The target is a ferredoxin, or possibly one domain of it. The site is a mostly helical surface where glutamates, an aspartate and several arginines sit among small and nonpolar side chains.

Target sequence: MNQQYQDCLEACKKCLEACNHCFDACLSEEDVKMMADCIRSDRECADACAFAITAMQSNSPHVREICGLCAEICEACADECAKHDHDHCQHCAEACRKCAEECRKMAV

The binder is a nanobody (VHH), starting from: EVQLVESGGGLVQPGGSLRLSCAASGFSVYAFRRAWFRQAPGKEREFVAESRYFGRTDYGASVVGRFTMSRDDSKNTVYLQMNSLRAEDTAVYYCAAIYREGGKIVVAYWGQGTLVTVSS

Predicted starting complex, target first:
């Protein structure tokens, strides 16, 4: 397996962890309604990362398209999380940006 | 190899219409947003329109209401329908594959451009 494939797997795993953590942490904030868009983005991004991981590990013939979709979802999640000043949101935004970068490489 | 190939440019009278196409290959339709930029003589490139697989199309203020961007994902192709053309729309039009970081546009790939001239 080439280095790019391994880098994308690592980025997706870290992003999955960051999004699940952020999802749960957002539910503990005083104004949960304020965090609603972030919560939804975290759930979707975590699910997309999990799908991409499975596609890569199972040598799916669709890995290019699945990673392309993951890149778009991660980009959107990063933009949403970056709007919020909480540490868990900023960490998630950074992980999602890295994941989107690696997934875009896989989608070329 | 990533390729973006614009077509459909030409000479048109003020008030006329023109449709540009940009066929792409070498990447998943999901991986990048598609955008149109333009560059008039002596000016910097200007954002015209942006479309993503999911979501809205966004337009530059100078073209909103006159230009419509659309896509055919089965052909990995985007279009720019330009109506009510004006002399100031004269430019080389570029399609691009882009993404955004913190709201800033990052251009991953440029097309070669197609010239649109609007004159009487």
């Amino acid at each position: 397996m080439n280095q790019q494939y391994q880098d994308c797997l690592e980025a997706c795993k870290k992003c999955l962890e960051a999004c699940n953590h952020c999802f749960d942490a957002c539910l503990s904030e005083e104004d949960v309604k304020m965090m609603a868009d972030c919560i939804r983005s975290d759930r979707e991004c975590a699910d997309a990362c999990a799908f991409a991981i499975t596609a890569m590990q199972s040598n799916s013939p669709h890995v290019r398209e699945i990673c392309g979709l993951c890149a778009e979802i991660c980009e959107a999640c990063a933009d949403e999380c970056a709007k919020h000043d909480h540490d868990h949101c900023q960490h998630c935004a950074e992980a999602c940006r890295k994941c989107a970068e690696e997934c875009r490489k896989m989608a070329v | 190899e990533v390729q973006l190939v614009e077509s459909g440019g030409g000479l048109v009278q003020p008030g006329g219409s023109l449709r540009l196409s940009c066929a792409a290959s070498g990447f998943s339709v999901y991986a990048f947003r598609r955008a149109w930029f333009r560059q008039a003589p002596g000016k910097e490139r200007e954002f015209v329109a942006e479309s993503r697989y999911f979501g809205r199309t966004d337009y530059g203020a100078s073209v909103v209401g006159r230009f419509t961007m659309s896509r055919d994902d089965s052909k990995n192709t985007v279009y720019l329908q330009m109506n009510s053309l004006r002399a100031e729309d004269t430019a080389v039009y570029y399609c691009a594959a882009i993404y955004r970081e913190g709201g800033k546009i990052v251009v991953a790939y440029w097309g070669q451009g197609t010239l649109v001239t609007v004159s009487s």

All structures here, and all verdicts on whether a substitution helps or hurts, are computed rather than measured. Numbering runs sequentially along each chain, without an antibody scheme. Each design is built on and compared with the working design, meaning the best so far, which is initially the starting nanobody.

## Design 1: positions 26 and 30

The substitutions, both in CDR1, are G to W at position 26 and Y to M at position 30. G26 grazes target R64, A107 and V108, while Y30 rests against target E65, G68 and L69.

This variant is one to drop, with far weaker predicted binding. It cannot be placed reliably on the target, so added bulk and the lost ring both remain suspects.

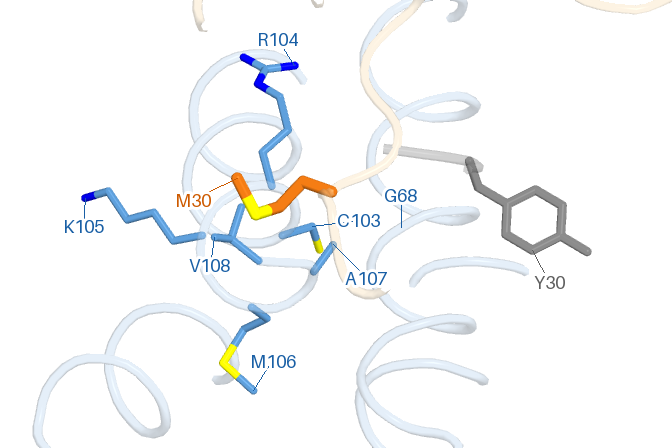
Y to M at position 30, overlaid on the earlier pose near target G68, R104 and A107, with the old side chain gray, the new one orange and target residues blue. Only one of the repeated predictions is pictured each time, with dashes for its possible hydrogen bonds; the text counts only contacts that most of the models share.

## Design 2: positions 52 and 53

CDR2 takes R to D at position 52 and Y to E at position 53. R52 forms a salt bridge with target E72, and Y53 has no consistent partner.

The binder bearing this pair is predicted to badly underperform the working design. No dependable pose emerges, plausibly because two new acids would face an already acidic surface.

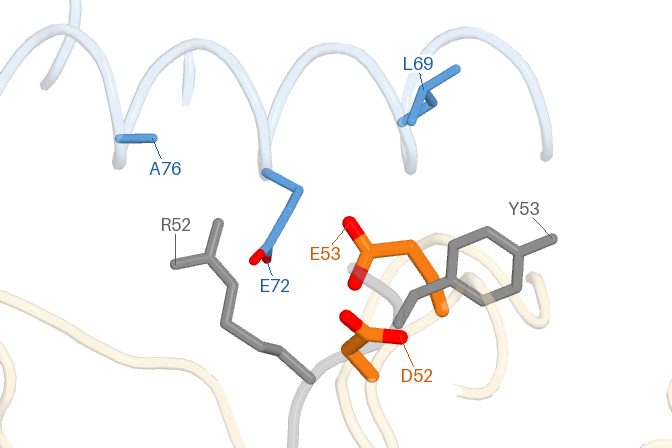
R to D at position 52 and Y to E at position 53, with target L69, E72 and A76.

## Design 3: positions 26 and 109

Here we have G to Y at position 26 and, in CDR3, Y to L at position 109. Both original residues brush target V108, and G26 also skims target R64 and A107.

For this binder, the pair greatly hinders predicted binding, leaving the pose unresolved. Such light contacts don't explain the loss, though position 26 may lack room for a ring.

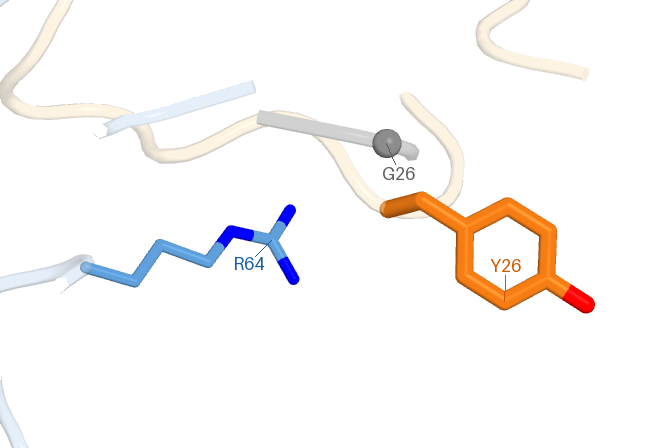
G to Y at position 26, overlaid on the earlier pose beside target R64.

## Design 4: positions 28 and 53

This design combines S to L at position 28 in CDR1 with Y to K at position 53, which has no regular contact. S28 hydrogen-bonds to target E65, and its backbone pairs with that of target A107.

When these enter the working design, predicted binding declines sharply and no clear pose remains. Leucine may be too bulky to let the backbones meet.

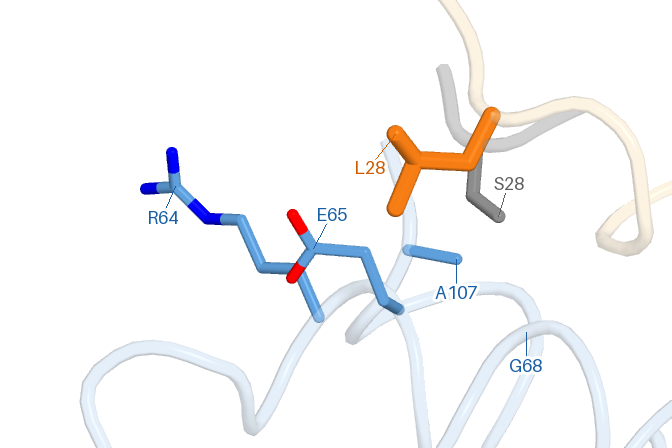
S to L at position 28, with target R64, E65 and A107.

## Design 5: positions 53 and 54

The CDR2 substitutions are Y to W at position 53 and F to L at position 54. Only F54 is steadily engaged beforehand, lying against target L69 and E72.

So changed, the nanobody is predicted to bind less readily. W53 settles on target E65, G68 and L69, while L54 hardly reaches L69. The pose shifts: CDR1 gains some contacts, but F27 leaves target V108 and S28 loses its backbone pairing with target A107. The new packing apparently doesn't repay that disruption.

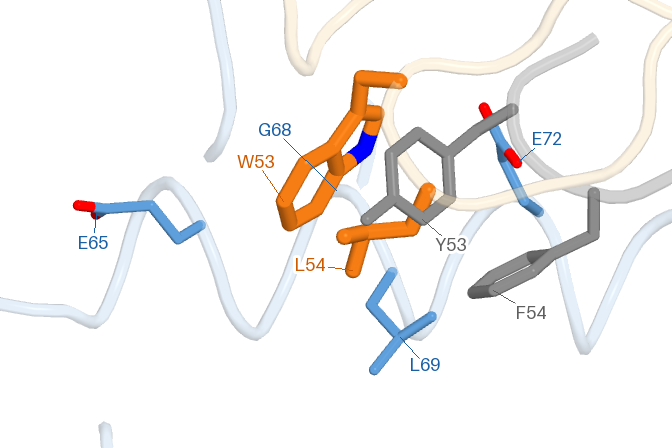
Y to W at position 53 and F to L at position 54, with target E65, L69 and E72.

## Design 6: positions 32 and 99

Next come F to Y at position 32 in CDR1 and Y to G at position 99 in CDR3. Both original rings lean on target R104, and F32 also meets target V108.

Given these substitutions, the variant is expected to fall far short of the working design. Its placement is uncertain. Stripping a ring from beside the arginine is a plausible cause, though the added hydroxyl could also matter.

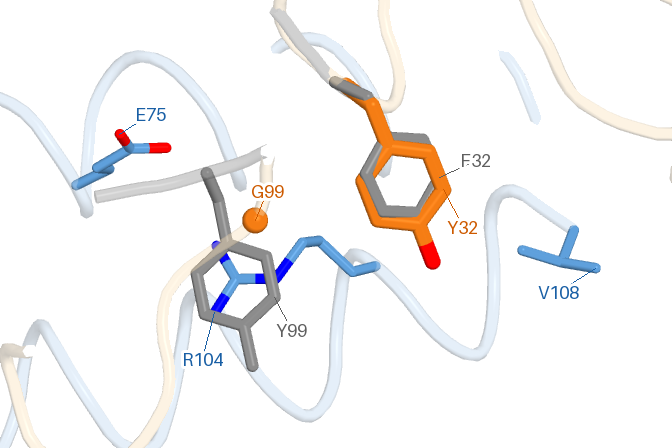
F to Y at position 32 and Y to G at position 99, overlaid on the earlier pose near target R104 and V108.

## Design 7: positions 28 and 53

Now the pair is S to H at position 28 and Y to N at position 53. S28 holds target E65 and A107, while Y53 is largely free.

This variant is a discard, predicted to bind much worse. There is no trustworthy pose to inspect, but as with leucine, crowding at position 28 would fit.

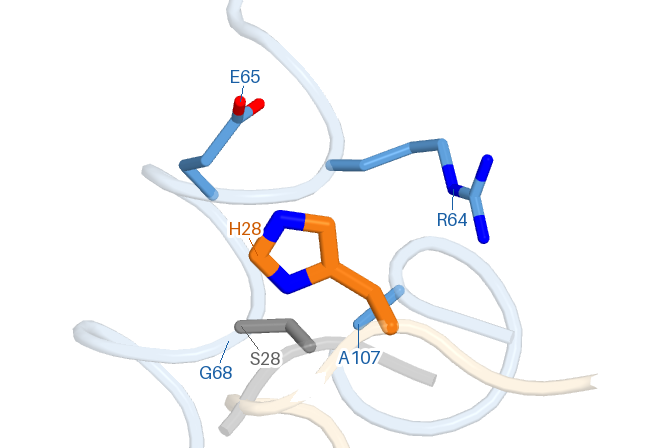
S to H at position 28, with target R64, E65 and A107.

## Design 8: positions 54 and 109

The substitutions are F to Y at position 54 and Y to T at position 109. F54 covers target L69 and E72, and Y109 just reaches target V108.

The binder carrying both is predicted to underperform the working design. Y54 now hydrogen-bonds to target E44 and, along with Y53, contacts target A76. Y30 picks up target E72, while T109 holds nothing. Drawing ring 54 away from the target's leucine may cost more than these gains return.

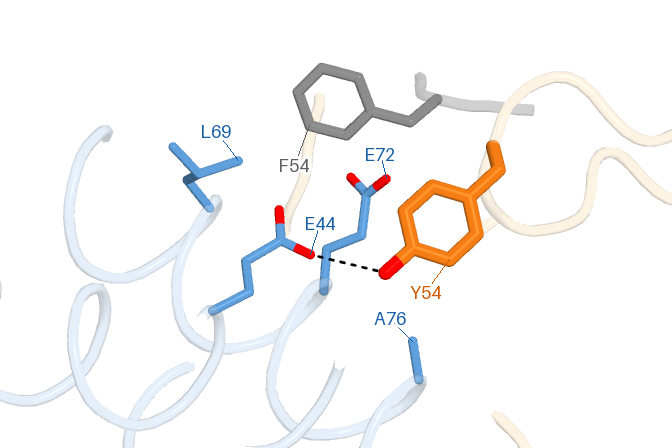
F to Y at position 54, with target E44, L69, E72 and A76.

## Design 9: positions 31 and 100

CDR1 takes A to F at position 31, and CDR3 takes R to W at position 100. A31 lightly touches target G68, R104 and A107, and the R100 backbone hydrogen-bonds to target E75.

Together they severely hinder modelled binding, and the nanobody finds no settled position. The alanine may occupy a space too small for a ring, though losing positive charge near a glutamate could contribute.

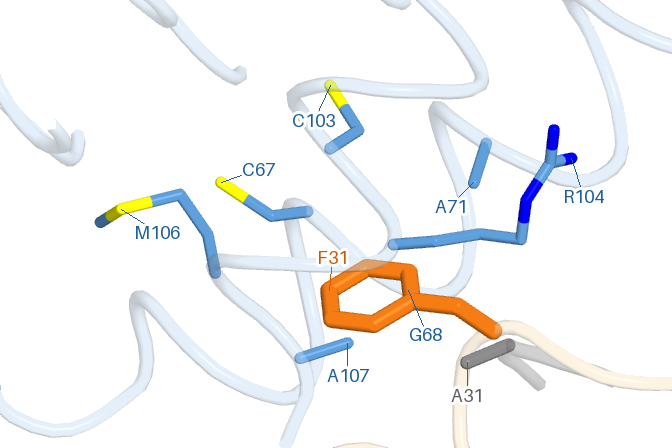
A to F at position 31, overlaid on the earlier pose near target G68, R104 and A107.

## Design 10: positions 27 and 32

This design makes F to D at position 27 and F to Y at position 32. Both CDR1 phenylalanines press on target V108, with F32 also against target R104.

With these in the working design, predicted binding falls steeply and the pose becomes unreliable. Aspartate is a poor partner for valine, but Y32 also appears in design 6 and may share the blame.

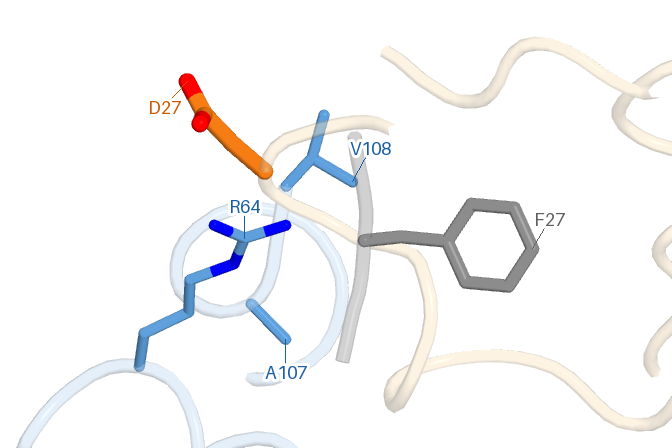
F to D at position 27, overlaid on the earlier pose near target R64, A107 and V108.

## Design 11: positions 101 and 102

CDR3 receives E to D at position 101 and G to R at position 102. E101 has no lasting contact, and G102 grazes target D79 and R97.

The nanobody is now predicted to bind more readily, so both substitutions join the working design. D101 forms a salt bridge with target R97, and R102 lies against that same arginine. The bridge and packing seem to outweigh the repulsion between like charges, though neither substitution is tested alone.

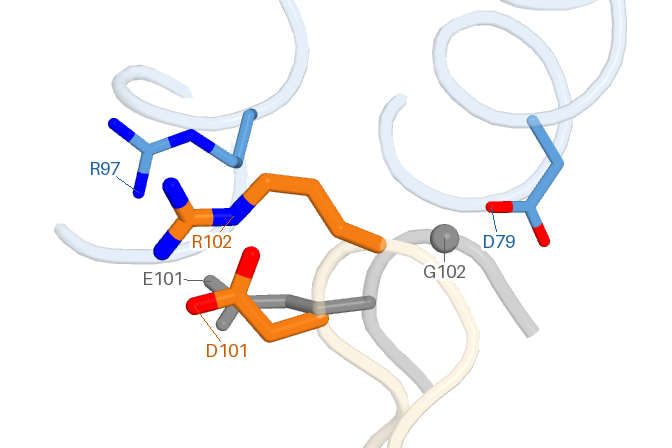
E to D at position 101 and G to R at position 102, with target D79 and R97.

## Design 12: positions 27 and 53

Here the changes are F to Y at position 27 and Y to L at position 53. F27 sits against target V108, and Y53 now brushes target E72.

Given this pair, expected binding falls far below the working design's. With no credible pose the cause is open, but position 27 may dislike even a hydroxyl's worth of polarity.

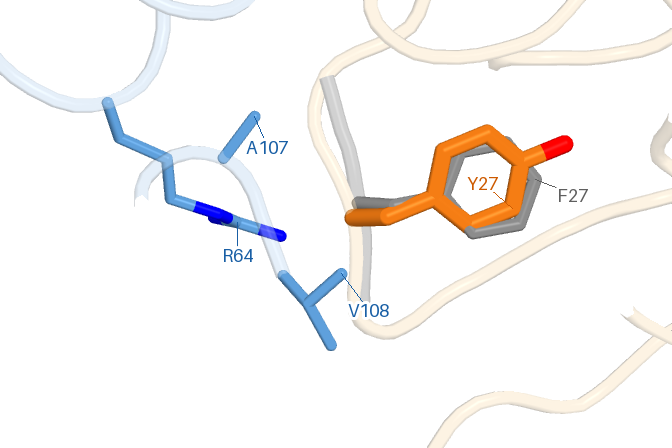
F to Y at position 27, with target R64, A107 and V108.

## Design 13: positions 30 and 31

Two neighbours change: Y to H at position 30 and A to W at position 31. Y30 covers target E65, G68 and L69, while A31 skims target G68, R104 and A107.

This variant is set aside, with much poorer predicted binding and no well-defined pose. As in design 9, a large ring at position 31 may simply not fit.

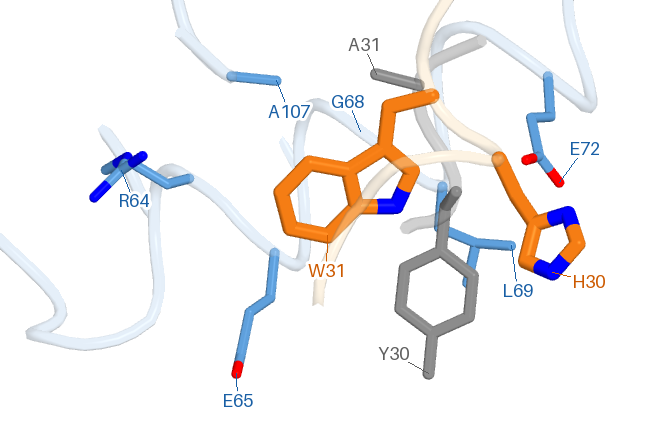
Y to H at position 30 and A to W at position 31, with target E65, G68, L69 and A107.

## Design 14: positions 30 and 52

The substitutions are Y to F at position 30 and R to D at position 52. Y30 lies across target E65, G68 and L69, and R52 pairs with target E72.

The resulting binder is predicted to perform far below the working design. F30 keeps the tyrosine's contacts, but D52 puts a negative charge beside target E72. Trading a salt bridge for repulsion is the likelier cause, consistent with design 2.

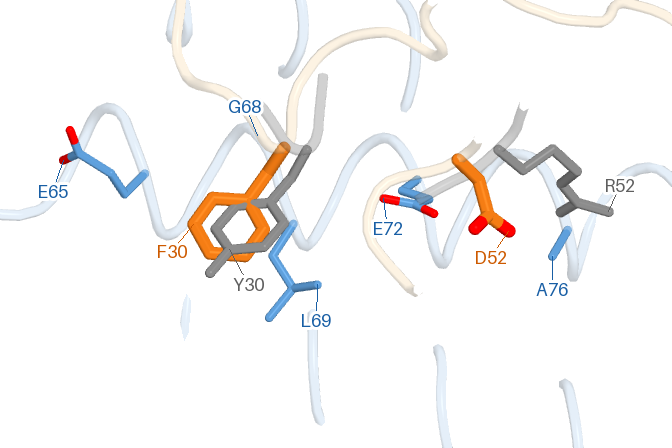
Y to F at position 30 and R to D at position 52, with target E65, L69 and E72.

## Design 15: positions 30 and 53

This design pairs Y to H at position 30 with Y to S at position 53. Y30 rests on target E65, G68 and L69, while Y53 only grazes target E72.

For this binder, the pair helps predicted binding, and both are carried forward. H30 and S53 each hydrogen-bond to target E72, which F54 lets go, and H30 still contacts target G68 and L69. Compact hydrogen-bond donors seem to suit this glutamate. That also points toward W31 as the trouble in design 13.

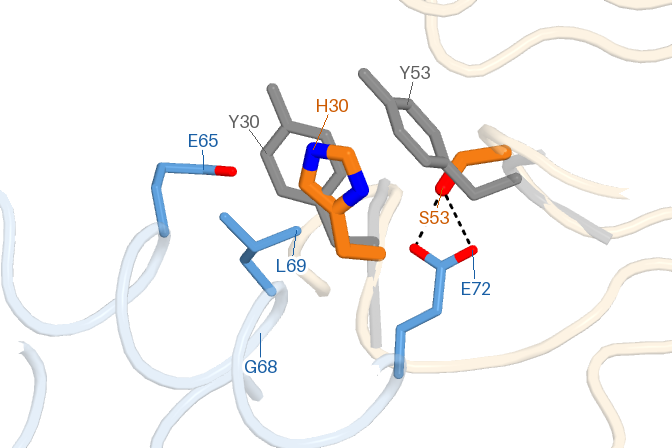
Y to H at position 30 and Y to S at position 53, with target G68, L69 and E72.

## Design 16: positions 26 and 102

Next are G to D at position 26 and R to N at position 102. At this stage the G26 backbone hydrogen-bonds to target R64, while R102 lies against target R97 and forms a salt bridge with target E94.

When both are introduced, predicted binding declines. D26 keeps the backbone bond, and N102 hydrogen-bonds to target R97 but loses the bridge. Relieving the repulsion apparently doesn't make up for the arginine's contacts.

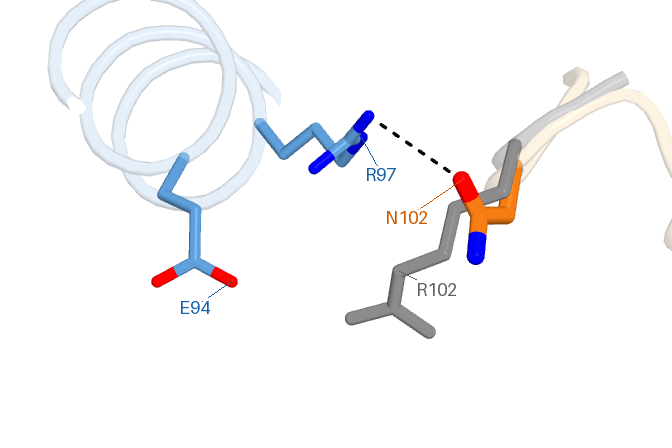
R to N at position 102, with target E94 and R97.

## Design 17: positions 30 and 102

The changes are H to F at position 30 and R to G at position 102. H30 touches target G68 and L69 and hydrogen-bonds to target E72, while R102 engages target E94 and R97.

This nanobody is predicted to bind less readily. F30 retains the packing without the hydrogen bond, G102 scarcely reaches target R97, and G26 loses its bond to target R64. Lost polar contacts in either loop could account for the decline.

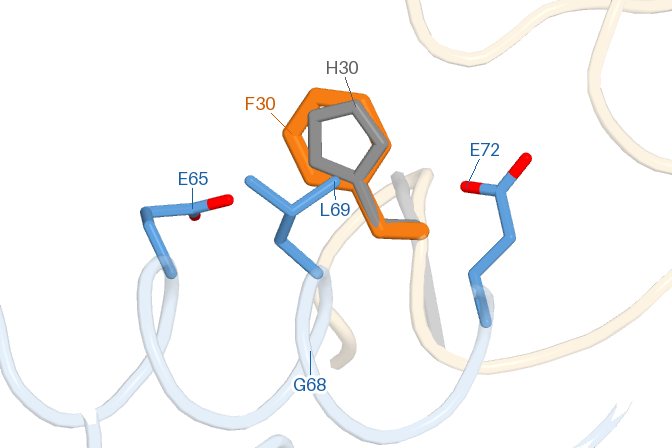
H to F at position 30, with target G68, L69 and E72.

## Design 18: positions 99 and 102

CDR3 takes Y to N at position 99 and R to K at position 102. Y99 leans on target R104, and R102 meets target E94 and R97.

With these, the variant is expected to trail the working design by a wide margin. It has no reliable pose. Since lysine preserves the charge, the missing ring at position 99 is the stronger suspect, echoing design 6.

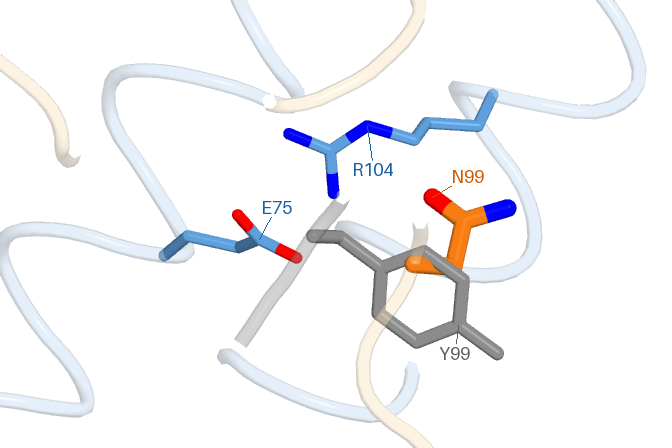
Y to N at position 99, with target E75 and R104.

## Design 19: positions 28 and 98

The substitutions are S to A at position 28 and, in CDR3, I to S at position 98. S28 hydrogen-bonds to target E65 and the backbone of target A107, while I98 has no regular target contact.

This variant is a keeper, predicted to bind better. A28 gives up target E65 but keeps the backbone pairing and nestles against target R64. Elsewhere, S53 adds a backbone hydrogen bond to target E72, and H30 leaves target G68. Small size may matter more than a hydroxyl at position 28, though S98, still without a partner, could act indirectly.

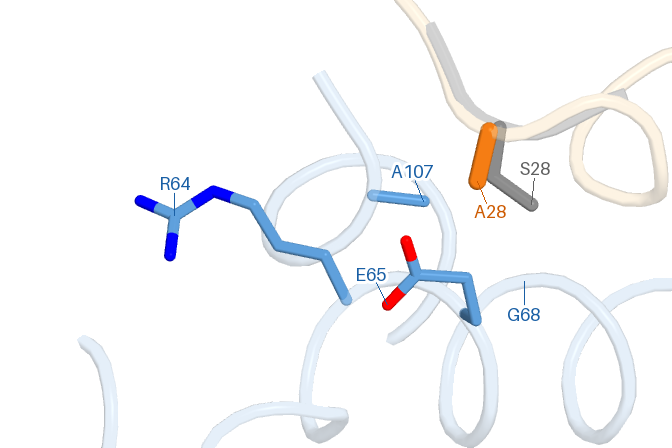
S to A at position 28, with target R64, E65 and A107.

## The overall design

Design 19 is the best overall, with a confidently modelled interface and far better predicted binding than the start. It carries A28, H30, S53, S98, D101 and R102.

Final sequence: EVQLVESGGGLVQPGGSLRLSCAASGFAVHAFRRAWFRQAPGKEREFVAESRSFGRTDYGASVVGRFTMSRDDSKNTVYLQMNSLRAEDTAVYYCAASYRDRGKIVVAYWGQGTLVTVSS

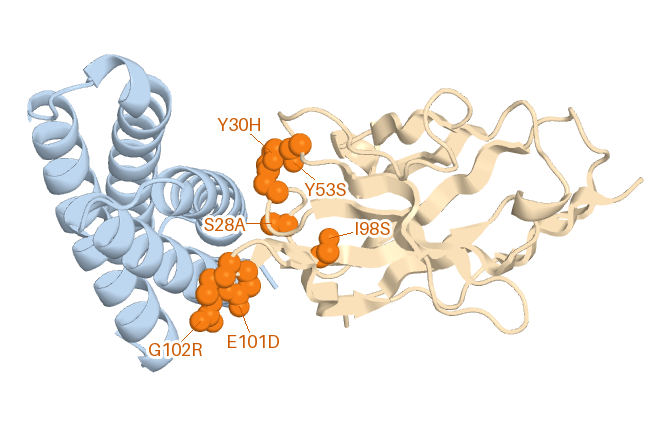
The final complex, with the target pale blue, the binder pale orange and side chains that differ from the start as orange spheres.

## What this target wants

The predictions favor keeping the binder's aromatic F27, F32 and Y99 around target R104 and V108. Nearby, they favor small residues at binder positions 26, 28 and 31, with the backbone of residue 28 paired to target A107.

Along the acidic stretch, they favor hydrogen-bond donors and positive charge. In the final model, H30 and S53 bond to target E72, F54 again rests against it, and R33 forms salt bridges with target E75 and D79. The R100 backbone also holds target E75. Near target R97 the favored pair is D101 with R102, although only R102 keeps a steady contact there in the final model.

The predictions argue against an acid in place of binder R52, bulk at the small CDR1 positions, added polarity at 27 or 32, and removing the ring at 99. Because every substitution comes paired with another, these single-position preferences remain inferences.